# Reading a nanobody interface on a DUF4242 domain

## The surface being covered

The nanobody sits on a mixed patch of its target, a DUF4242 domain-containing protein from an Alphaproteobacteria bacterium. Strand residues Ile28 to Cys30 and Asp58 to Thr64 supply much of the surface, helix residues Glu38, Ala54, Glu55 and Phe56 add an acidic and partly greasy edge, and Arg52 contributes a positive charge.

Target sequence: MHLTEKAITENFDLLFYLEGKNAAGEAIWCYVTVPPDEVEVFLEQSAQPGFRPAEFADIVASGTGEPTDQEKDRLEDELGLERGVL

Starting nanobody: QVQLQESGGGLVQAGGSLRLSCTVSGRTDSLIGLGWFRQAAGKGREFVAAMNWVLEDTYHTDSVKGRFTISKDSAKNTMYLQMNSLKPEDTAVYYCAHDKRFRRTITADTFDNWGQGTQVTVSS

The structures and the binding outcomes below all come from computation; nothing here has been measured. Numbers run sequentially along each chain.

In the starting model, CDR2 lies over Ile28, Arg52 and Gly63, CDR3 runs beside Ile59 and reaches Glu38, and CDR1 adds Ile32 against Ala61. This design is the first baseline.

## CDR3 and CDR2 along the strands

Problem: A mutant carries two CDR3 edits, F102V and R104K. Binder Phe102 packs on target Ala54 and Ile59 and pairs with Ile59 backbone to backbone. Binder Arg104 forms a salt bridge with Glu38, packs on Glu55, Phe56 and Ala57, and hydrogen-bonds to Asp58 through its backbone. Up, down or flat: how does predicted binding change?

Solution: Down. The model no longer settles on a clear placement, so the new contacts cannot be read. Valine offers less surface than phenylalanine, a possible cause, but the two edits are not separated. The baseline stays.

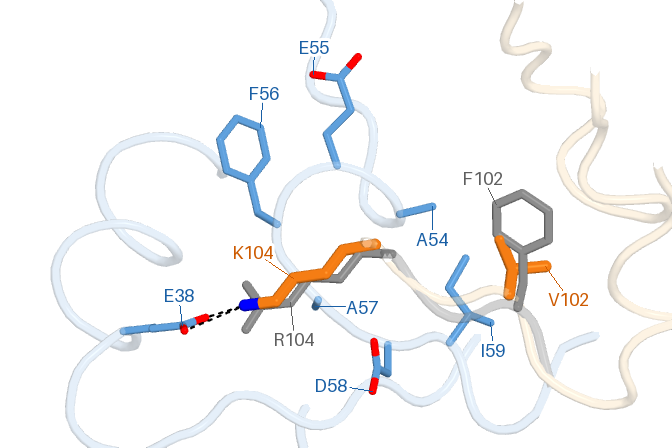
Close-up of F102V and R104K, with the old side chains gray, the new ones orange and target residues such as Glu38, Ala54 and Ile59 blue. The close-ups each come from a single predicted structure, whose polar contacts are dashed; the text goes by what most predictions agree on, which may be fewer bonds.

Problem: Now CDR2 takes N52Y and L55V. Binder Asn52 only grazes target Ile59 and Ser62, while Leu55 packs on Ile28 and Cys30. Is this mutant likely to hurt the interaction?

Solution: Yes, it is predicted to hurt it. Again no reliable docked arrangement emerges. Tyrosine is much bulkier than asparagine and valine is smaller than leucine, so either misfit could contribute. The baseline is unchanged.

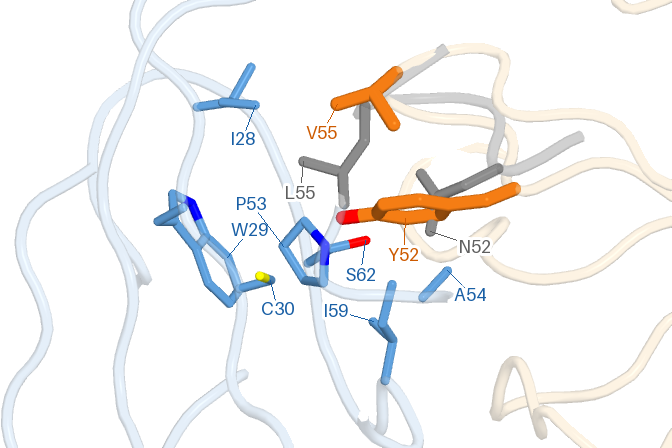
Close-up of N52Y and L55V near target Ile28, Cys30, Ile59 and Ser62.

Problem: A single CDR3 edit, R101K, replaces an arginine that packs on target Val60. What is the verdict?

Solution: Neutral, by prediction. Lys101 packs on Val60 just as Arg101 does. Both side chains are long and positively charged, which probably explains the tie. The baseline keeps Arg101.

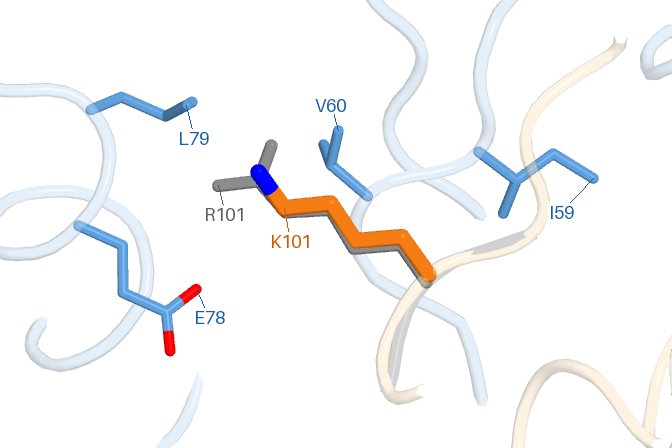
Close-up of R101K beside target Val60 and its neighbors Ile59, Glu78 and Leu79.

## CDR2 and CDR3 around Arg52 and Ala54

Problem: The next mutant combines D57Q and Y59G in CDR2. Binder Asp57 packs on target Arg52; Tyr59 packs on Arg52 and Ala54. Should this count as a gain-of-binding variant?

Solution: No, it is predicted to lose binding, and the model gives no trustworthy pose. Glutamine lacks the negative charge that suits Arg52, and glycine has no side chain to pack, so both edits plausibly remove something useful. The baseline stands.

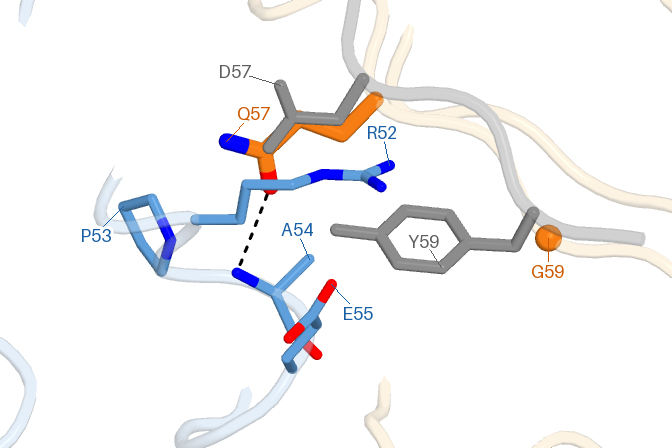
Close-up of D57Q and Y59G near target Arg52 and Ala54.

Problem: Two other CDR2 edits come together, E56D and Y59W. Binder Glu56 packs on target Asn22, and Tyr59 touches Arg52 and Ala54 as before. True or false: this mutant is predicted to outperform the baseline.

Solution: False; the two are expected to tie. Trp59 still packs on Arg52 and Ala54, while Asp56 makes only light contact with Asn22, Ala23 and Ala24. One large aromatic residue seems to stand in for another at position 59. The baseline does not move.

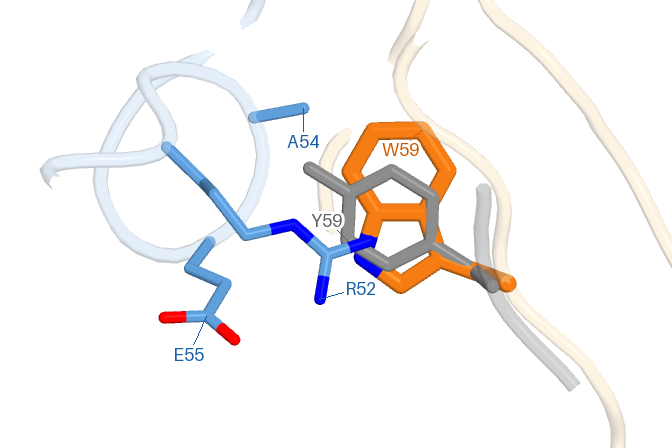
Close-up of Y59W against target Arg52, Ala54 and Glu55.

Problem: F102D changes CDR3 alone, at the residue that packs on target Ala54 and Ile59 and shares a backbone hydrogen bond with Ile59. Does predicted binding go up, down or stay flat?

Solution: Down, with no dependable pose to inspect. Because this edit stands alone, the loss belongs to it. A charged aspartate is probably a poor match for the nonpolar side chains of Ala54 and Ile59. Phe102 remains in the baseline.

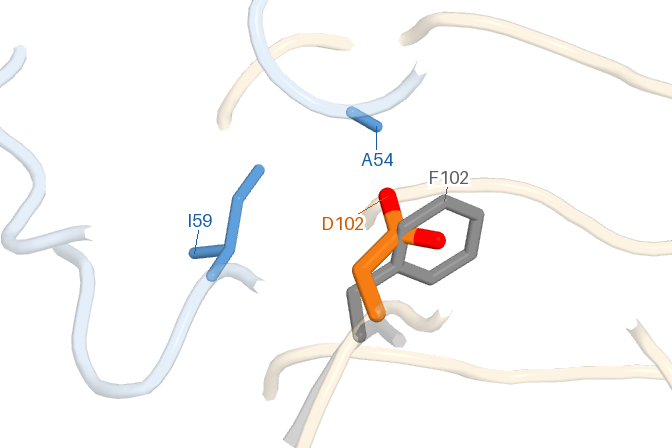
Close-up of F102D facing target Ala54 and Ile59.

## From the CDR2 tip to CDR1

Problem: V54A trims a CDR2 side chain that packs on target Ile28, Ser62 and Gly63. Is it likely to hurt the interaction?

Solution: No, it is predicted to help, and the mutant becomes the new baseline. The binder's Ala54 keeps Ser62 and Gly63, gives up Ile28, and gains a hydrogen bond from its backbone to Asn22. Nearby, Asn52 now hydrogen-bonds to Ser62. Two like-charge approaches also appear, Arg27 near target Arg74 and Glu56 near target Glu26. The smaller side chain may simply fit this spot better.

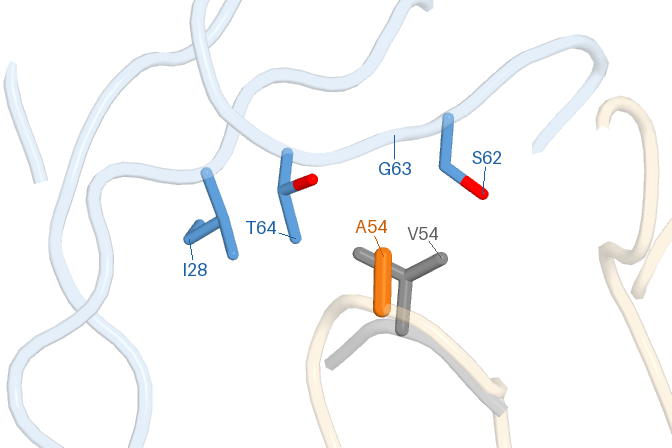
Close-up of V54A near target Ile28, Ser62 and Gly63.

Problem: On that baseline, T58K in CDR2 joins F102L in CDR3. Binder Thr58 hydrogen-bonds to target Arg52 through its backbone; Phe102 has its usual packing on Ala54 and Ile59 and its backbone pairing. What is the verdict?

Solution: Neutral, by prediction. Lys58 keeps the backbone bond, and Leu102 keeps Ala54 and the backbone pairing but not the packing on Ile59. Elsewhere, Tyr59 gains a side-chain hydrogen bond to the backbone of target Ala54 and packing on Glu55, while Arg104 loses its packing on Glu55 and a salt bridge with Asp58. These gains and losses may offset one another. The baseline stays.

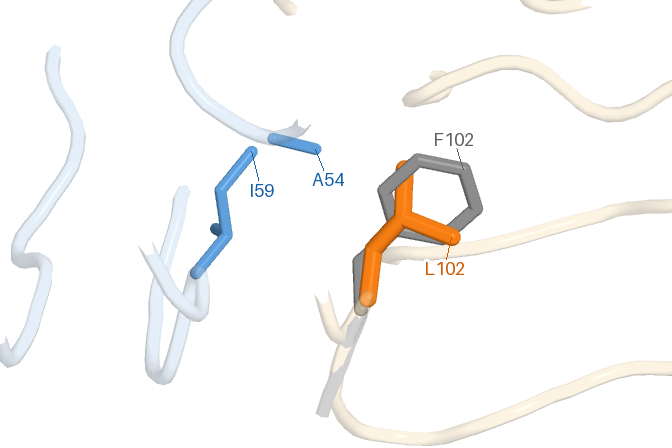
Close-up of F102L near target Ala54 and Ile59.

Problem: The next mutant pairs I32V in CDR1 with Y59K in CDR2. Binder Ile32 packs on target Ala61, and Tyr59 packs on Arg52 and Ala54. Should it be considered a gain-of-binding variant?

Solution: Yes, the predicted gain is large, and both edits enter the baseline. Val32 lightly touches Ile59, Ala61 and Ser62. The Lys59 side chain hydrogen-bonds to the backbone of target Ala54 and packs there. Asn52 now packs on Ile59, and Asp57 forms a salt bridge with Arg52. In exchange, contacts from binder Ala54 and Glu56 to Asn22, and from Leu55 to Pro53, disappear. The new polar and charged contacts may outweigh those losses, though the pair does not show which edit matters more.

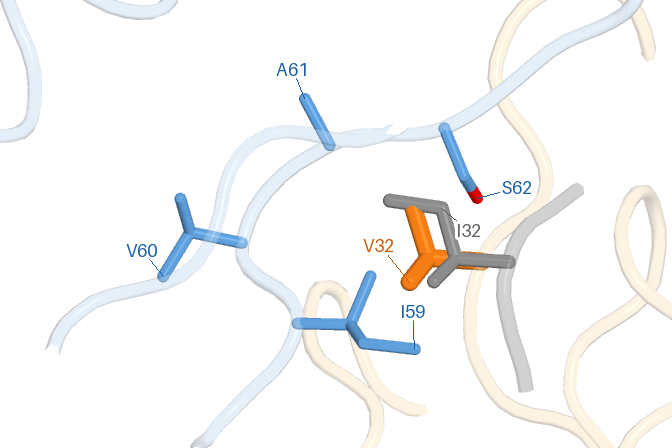
Close-up of I32V near target Ile59, Ala61 and Ser62.

## CDR3 beside Glu38 and Asp58

Problem: R104N changes the CDR3 arginine that bridges to target Glu38, packs on Glu55, Phe56 and Ala57, and bonds to Asp58 through its backbone. True or false: the mutant is predicted to outperform the baseline.

Solution: False, it is expected to underperform. Asn104 keeps only the backbone bond to Asp58, although Leu55 regains packing on Pro53. Asparagine is shorter and uncharged, so the lost salt bridge with Glu38 is a likely reason. Arg104 stays in the baseline.

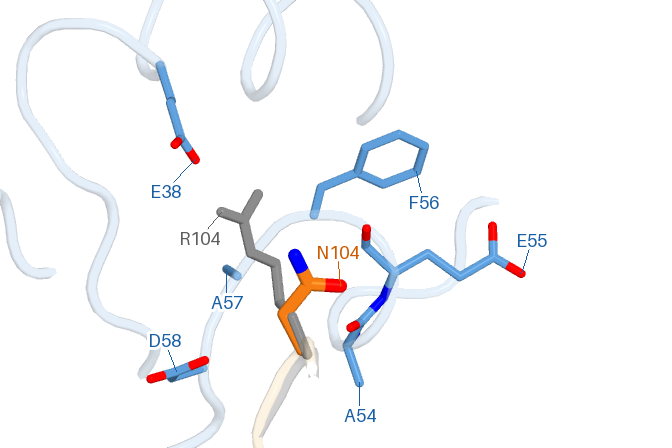
Close-up of R104N near target Glu38, Phe56 and Asp58.

Problem: F102Y and R104K arrive together. The old Phe102 packs on target Ala54 and Ile59 and pairs with the Ile59 backbone; the old Arg104 has the Glu38 bridge, the helix-edge packing and the backbone bond to Asp58. Up, down or flat?

Solution: Up, by prediction, and this mutant is the new baseline. Tyr102 reproduces every contact of Phe102. Lys104 keeps the salt bridge, the backbone bond and the packing on Glu55 and Phe56, but not Ala57. Asp57 no longer packs on Arg52. The edits preserve aromaticity and charge, yet the contacts listed do not explain why the result improves, or which edit is responsible.

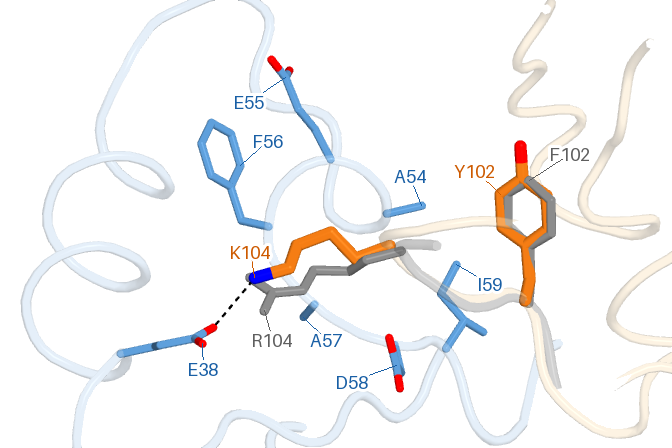
Close-up of F102Y and R104K near target Glu38, Ala54 and Ile59.

Problem: R103P and K104G now alter neighboring CDR3 positions. Binder Arg103 packs on target Asp58; Lys104 bridges to Glu38, packs on Glu55 and Phe56, and bonds to Asp58 through its backbone. Is this mutant likely to hurt the interaction?

Solution: Yes, and the predicted loss is large. Pro103 merely brushes Asp58 and Ile59, and Gly104 retains only its backbone bond. Val32 and Asn52 also lose their packing on Ile59, while Asp57 picks up packing on target Ala54. Removing two positive charges beside acidic Glu38 and Asp58 is a plausible cause, shared between the edits. The baseline holds.

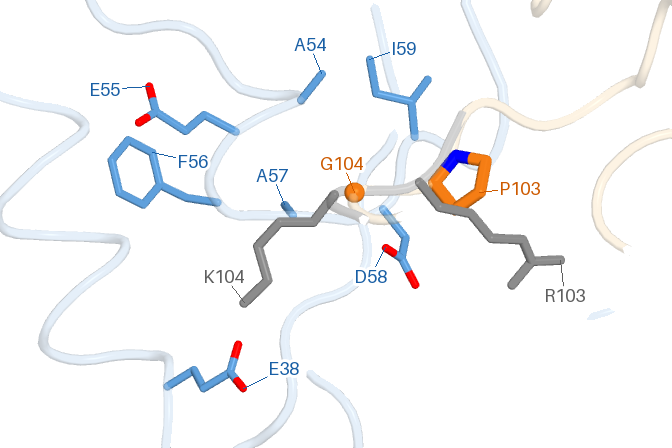
Close-up of R103P and K104G near target Glu38, Glu55 and Asp58.

## The CDR2 tip and its neighbors

Problem: A54I and L55F enlarge two adjacent CDR2 side chains. Binder Ala54 packs on target Ser62 and Gly63, and Leu55 packs on Ile28 and Cys30. What is the verdict?

Solution: Detrimental, by prediction. Ile54 adds Ile28 to its contacts, and Phe55 reaches Met1, Ile28, Trp29 and Cys30. More packing accompanies a worse result, so the contacts do not account for it; excess bulk is one possibility. The baseline keeps Ala54 and Leu55.

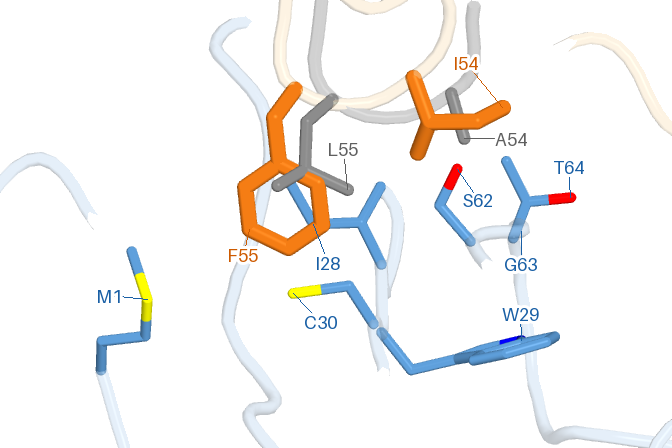
Close-up of A54I and L55F near target Met1, Ile28, Trp29 and Gly63.

Problem: L55I is tested alone, replacing the leucine on target Ile28 and Cys30. Is it a gain-of-binding variant?

Solution: No, predicted binding is neutral. Ile55 packs on the same two residues, and Arg27 no longer lies close to the like charge of Arg74. Leucine and isoleucine are similar in size and equally nonpolar, which fits the tie. The baseline is unchanged.

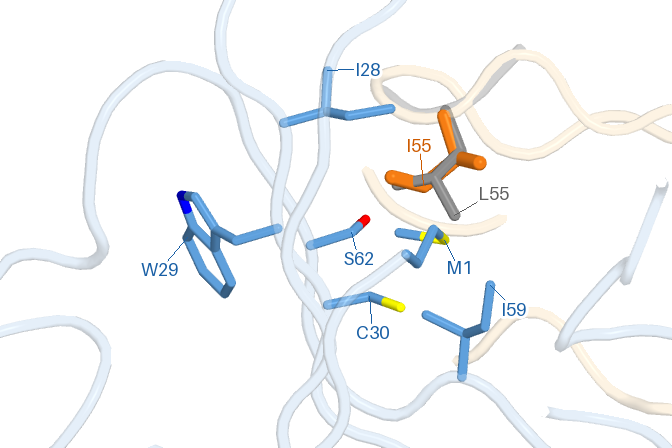
Close-up of L55I near target Ile28 and Cys30.

Problem: N52F in CDR2 is combined with Y102R in CDR3. Binder Asn52 packs on target Ile59 and hydrogen-bonds to Ser62; Tyr102 packs on Ala54 and Ile59 and pairs with the Ile59 backbone. True or false: this mutant is predicted to outperform the baseline.

Solution: False, it is expected to underperform by a wide margin, and the modelled complex is too uncertain to interpret. Phenylalanine cannot replace asparagine's side-chain hydrogen bonding, and arginine brings charge to a nonpolar contact. Either could contribute. The baseline remains.

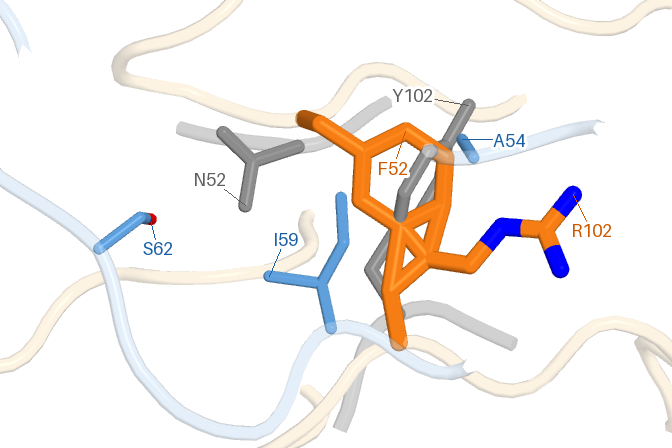
Close-up of N52F and Y102R near target Ala54, Ile59 and Ser62.

## Where the loops meet Ile59

Problem: Y102F and R103Q sit side by side in CDR3. Binder Tyr102 packs on target Ala54 and Ile59 with its backbone pairing, and Arg103 packs on Asp58. Does predicted binding go up, down or stay flat?

Solution: Down, by a large predicted margin. Strikingly, Phe102 and Gln103 keep the contacts of the residues they replace. Asp57 even gains packing on Arg52, and Arg27 moves out of range of Arg74, but Val32 and Asn52 lose their packing on Ile59. Gln103 lacks the positive charge that suits Asp58, a possible contributor, though the edits are not separated. The baseline stays.

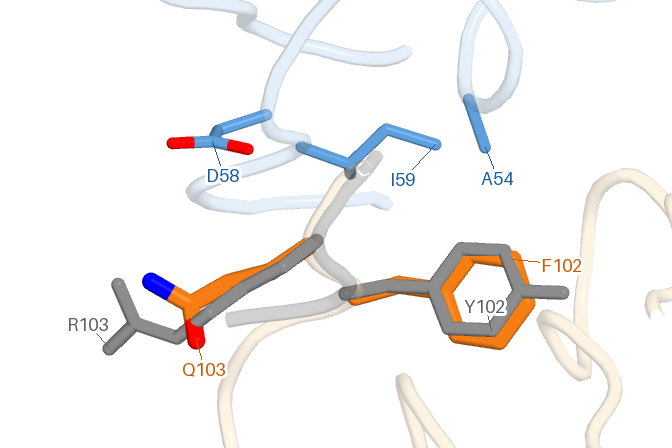
Close-up of Y102F and R103Q near target Ala54, Asp58 and Ile59.

Problem: V32N in CDR1 comes with K59Y in CDR2. Binder Val32 packs on target Ile59; the Lys59 side chain hydrogen-bonds to the backbone of Ala54 and packs there. Is the mutant likely to hurt the interaction?

Solution: Yes, with a large predicted loss. The Asn32 side chain gains hydrogen bonds to the Ile59 backbone and to Ser62, but Tyr59 finds no steady partner on the target. Asn52 loses Ile59 and binder Ala54 loses Ser62, while contacts to Asn22 return and Glu56 again nears Glu26. The loss of lysine's contacts may outweigh the new bonds, but the edits remain entangled. The baseline is not replaced.

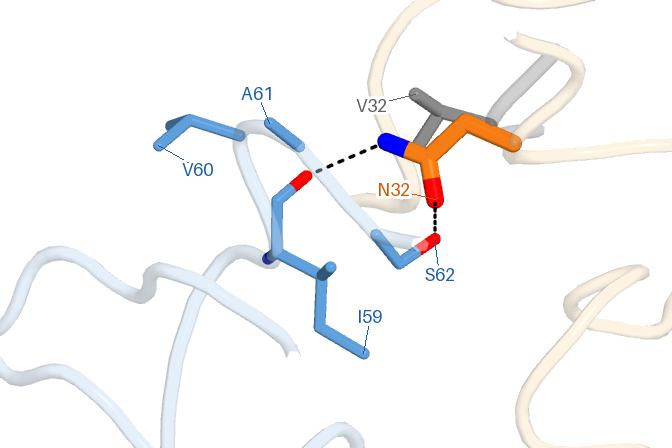
Close-up of V32N near target Ile59, Ala61 and Ser62.

The best design overall is therefore the baseline that carries I32V, V54A, Y59K, F102Y and R104K. Its predicted binding is far better than the starting design's, and its modelled interface is confident.

Final nanobody: QVQLQESGGGLVQAGGSLRLSCTVSGRTDSLVGLGWFRQAAGKGREFVAAMNWALEDTKHTDSVKGRFTISKDSAKNTMYLQMNSLKPEDTAVYYCAHDKRYRKTITADTFDNWGQGTQVTVSS

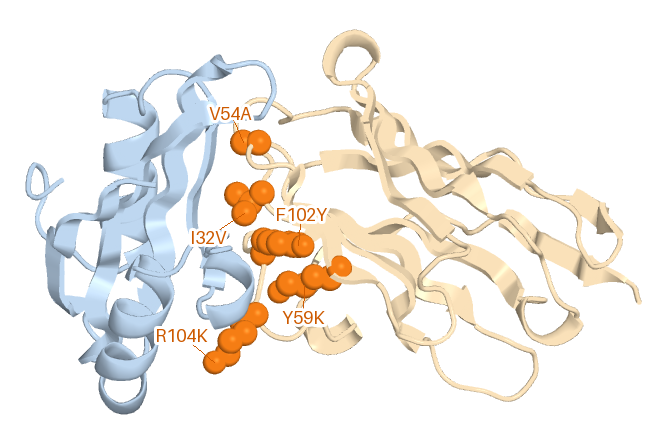
The whole final complex, with the target pale blue, the binder pale orange and the side chains that differ from the start shown as orange spheres.

## What this target wants from a binder

The predictions favor a nonpolar or aromatic residue at binder position 102, against target Ala54 and Ile59. Aspartate alone is harmful there, and arginine appears in a poor pair. Tyrosine belongs to the best design, but its advantage over phenylalanine is never isolated.

Position 104 favors a long positive side chain that can reach Glu38; asparagine alone weakens predicted binding. Arginine at 103 is the prudent choice beside Asp58, since both mutants that lose it fare much worse, though always with a second edit. At 101, arginine and lysine are interchangeable.

In CDR2, position 54 favors a small alanine near Ser62 and Gly63, and 55 favors a mid-sized nonpolar residue, leucine or isoleucine, against Ile28 and Cys30. Asn52 is best kept, as both aromatic replacements appear in losing pairs. Asp57 suits Arg52, and lysine at 59 looks favorable beside target Ala54, with the evidence for each coming from paired edits. Valine at 32 has the same caveat.

What to avoid is charge against Ile59, loss of positive charge near Glu38, and the assumption that more contacts mean better predicted binding.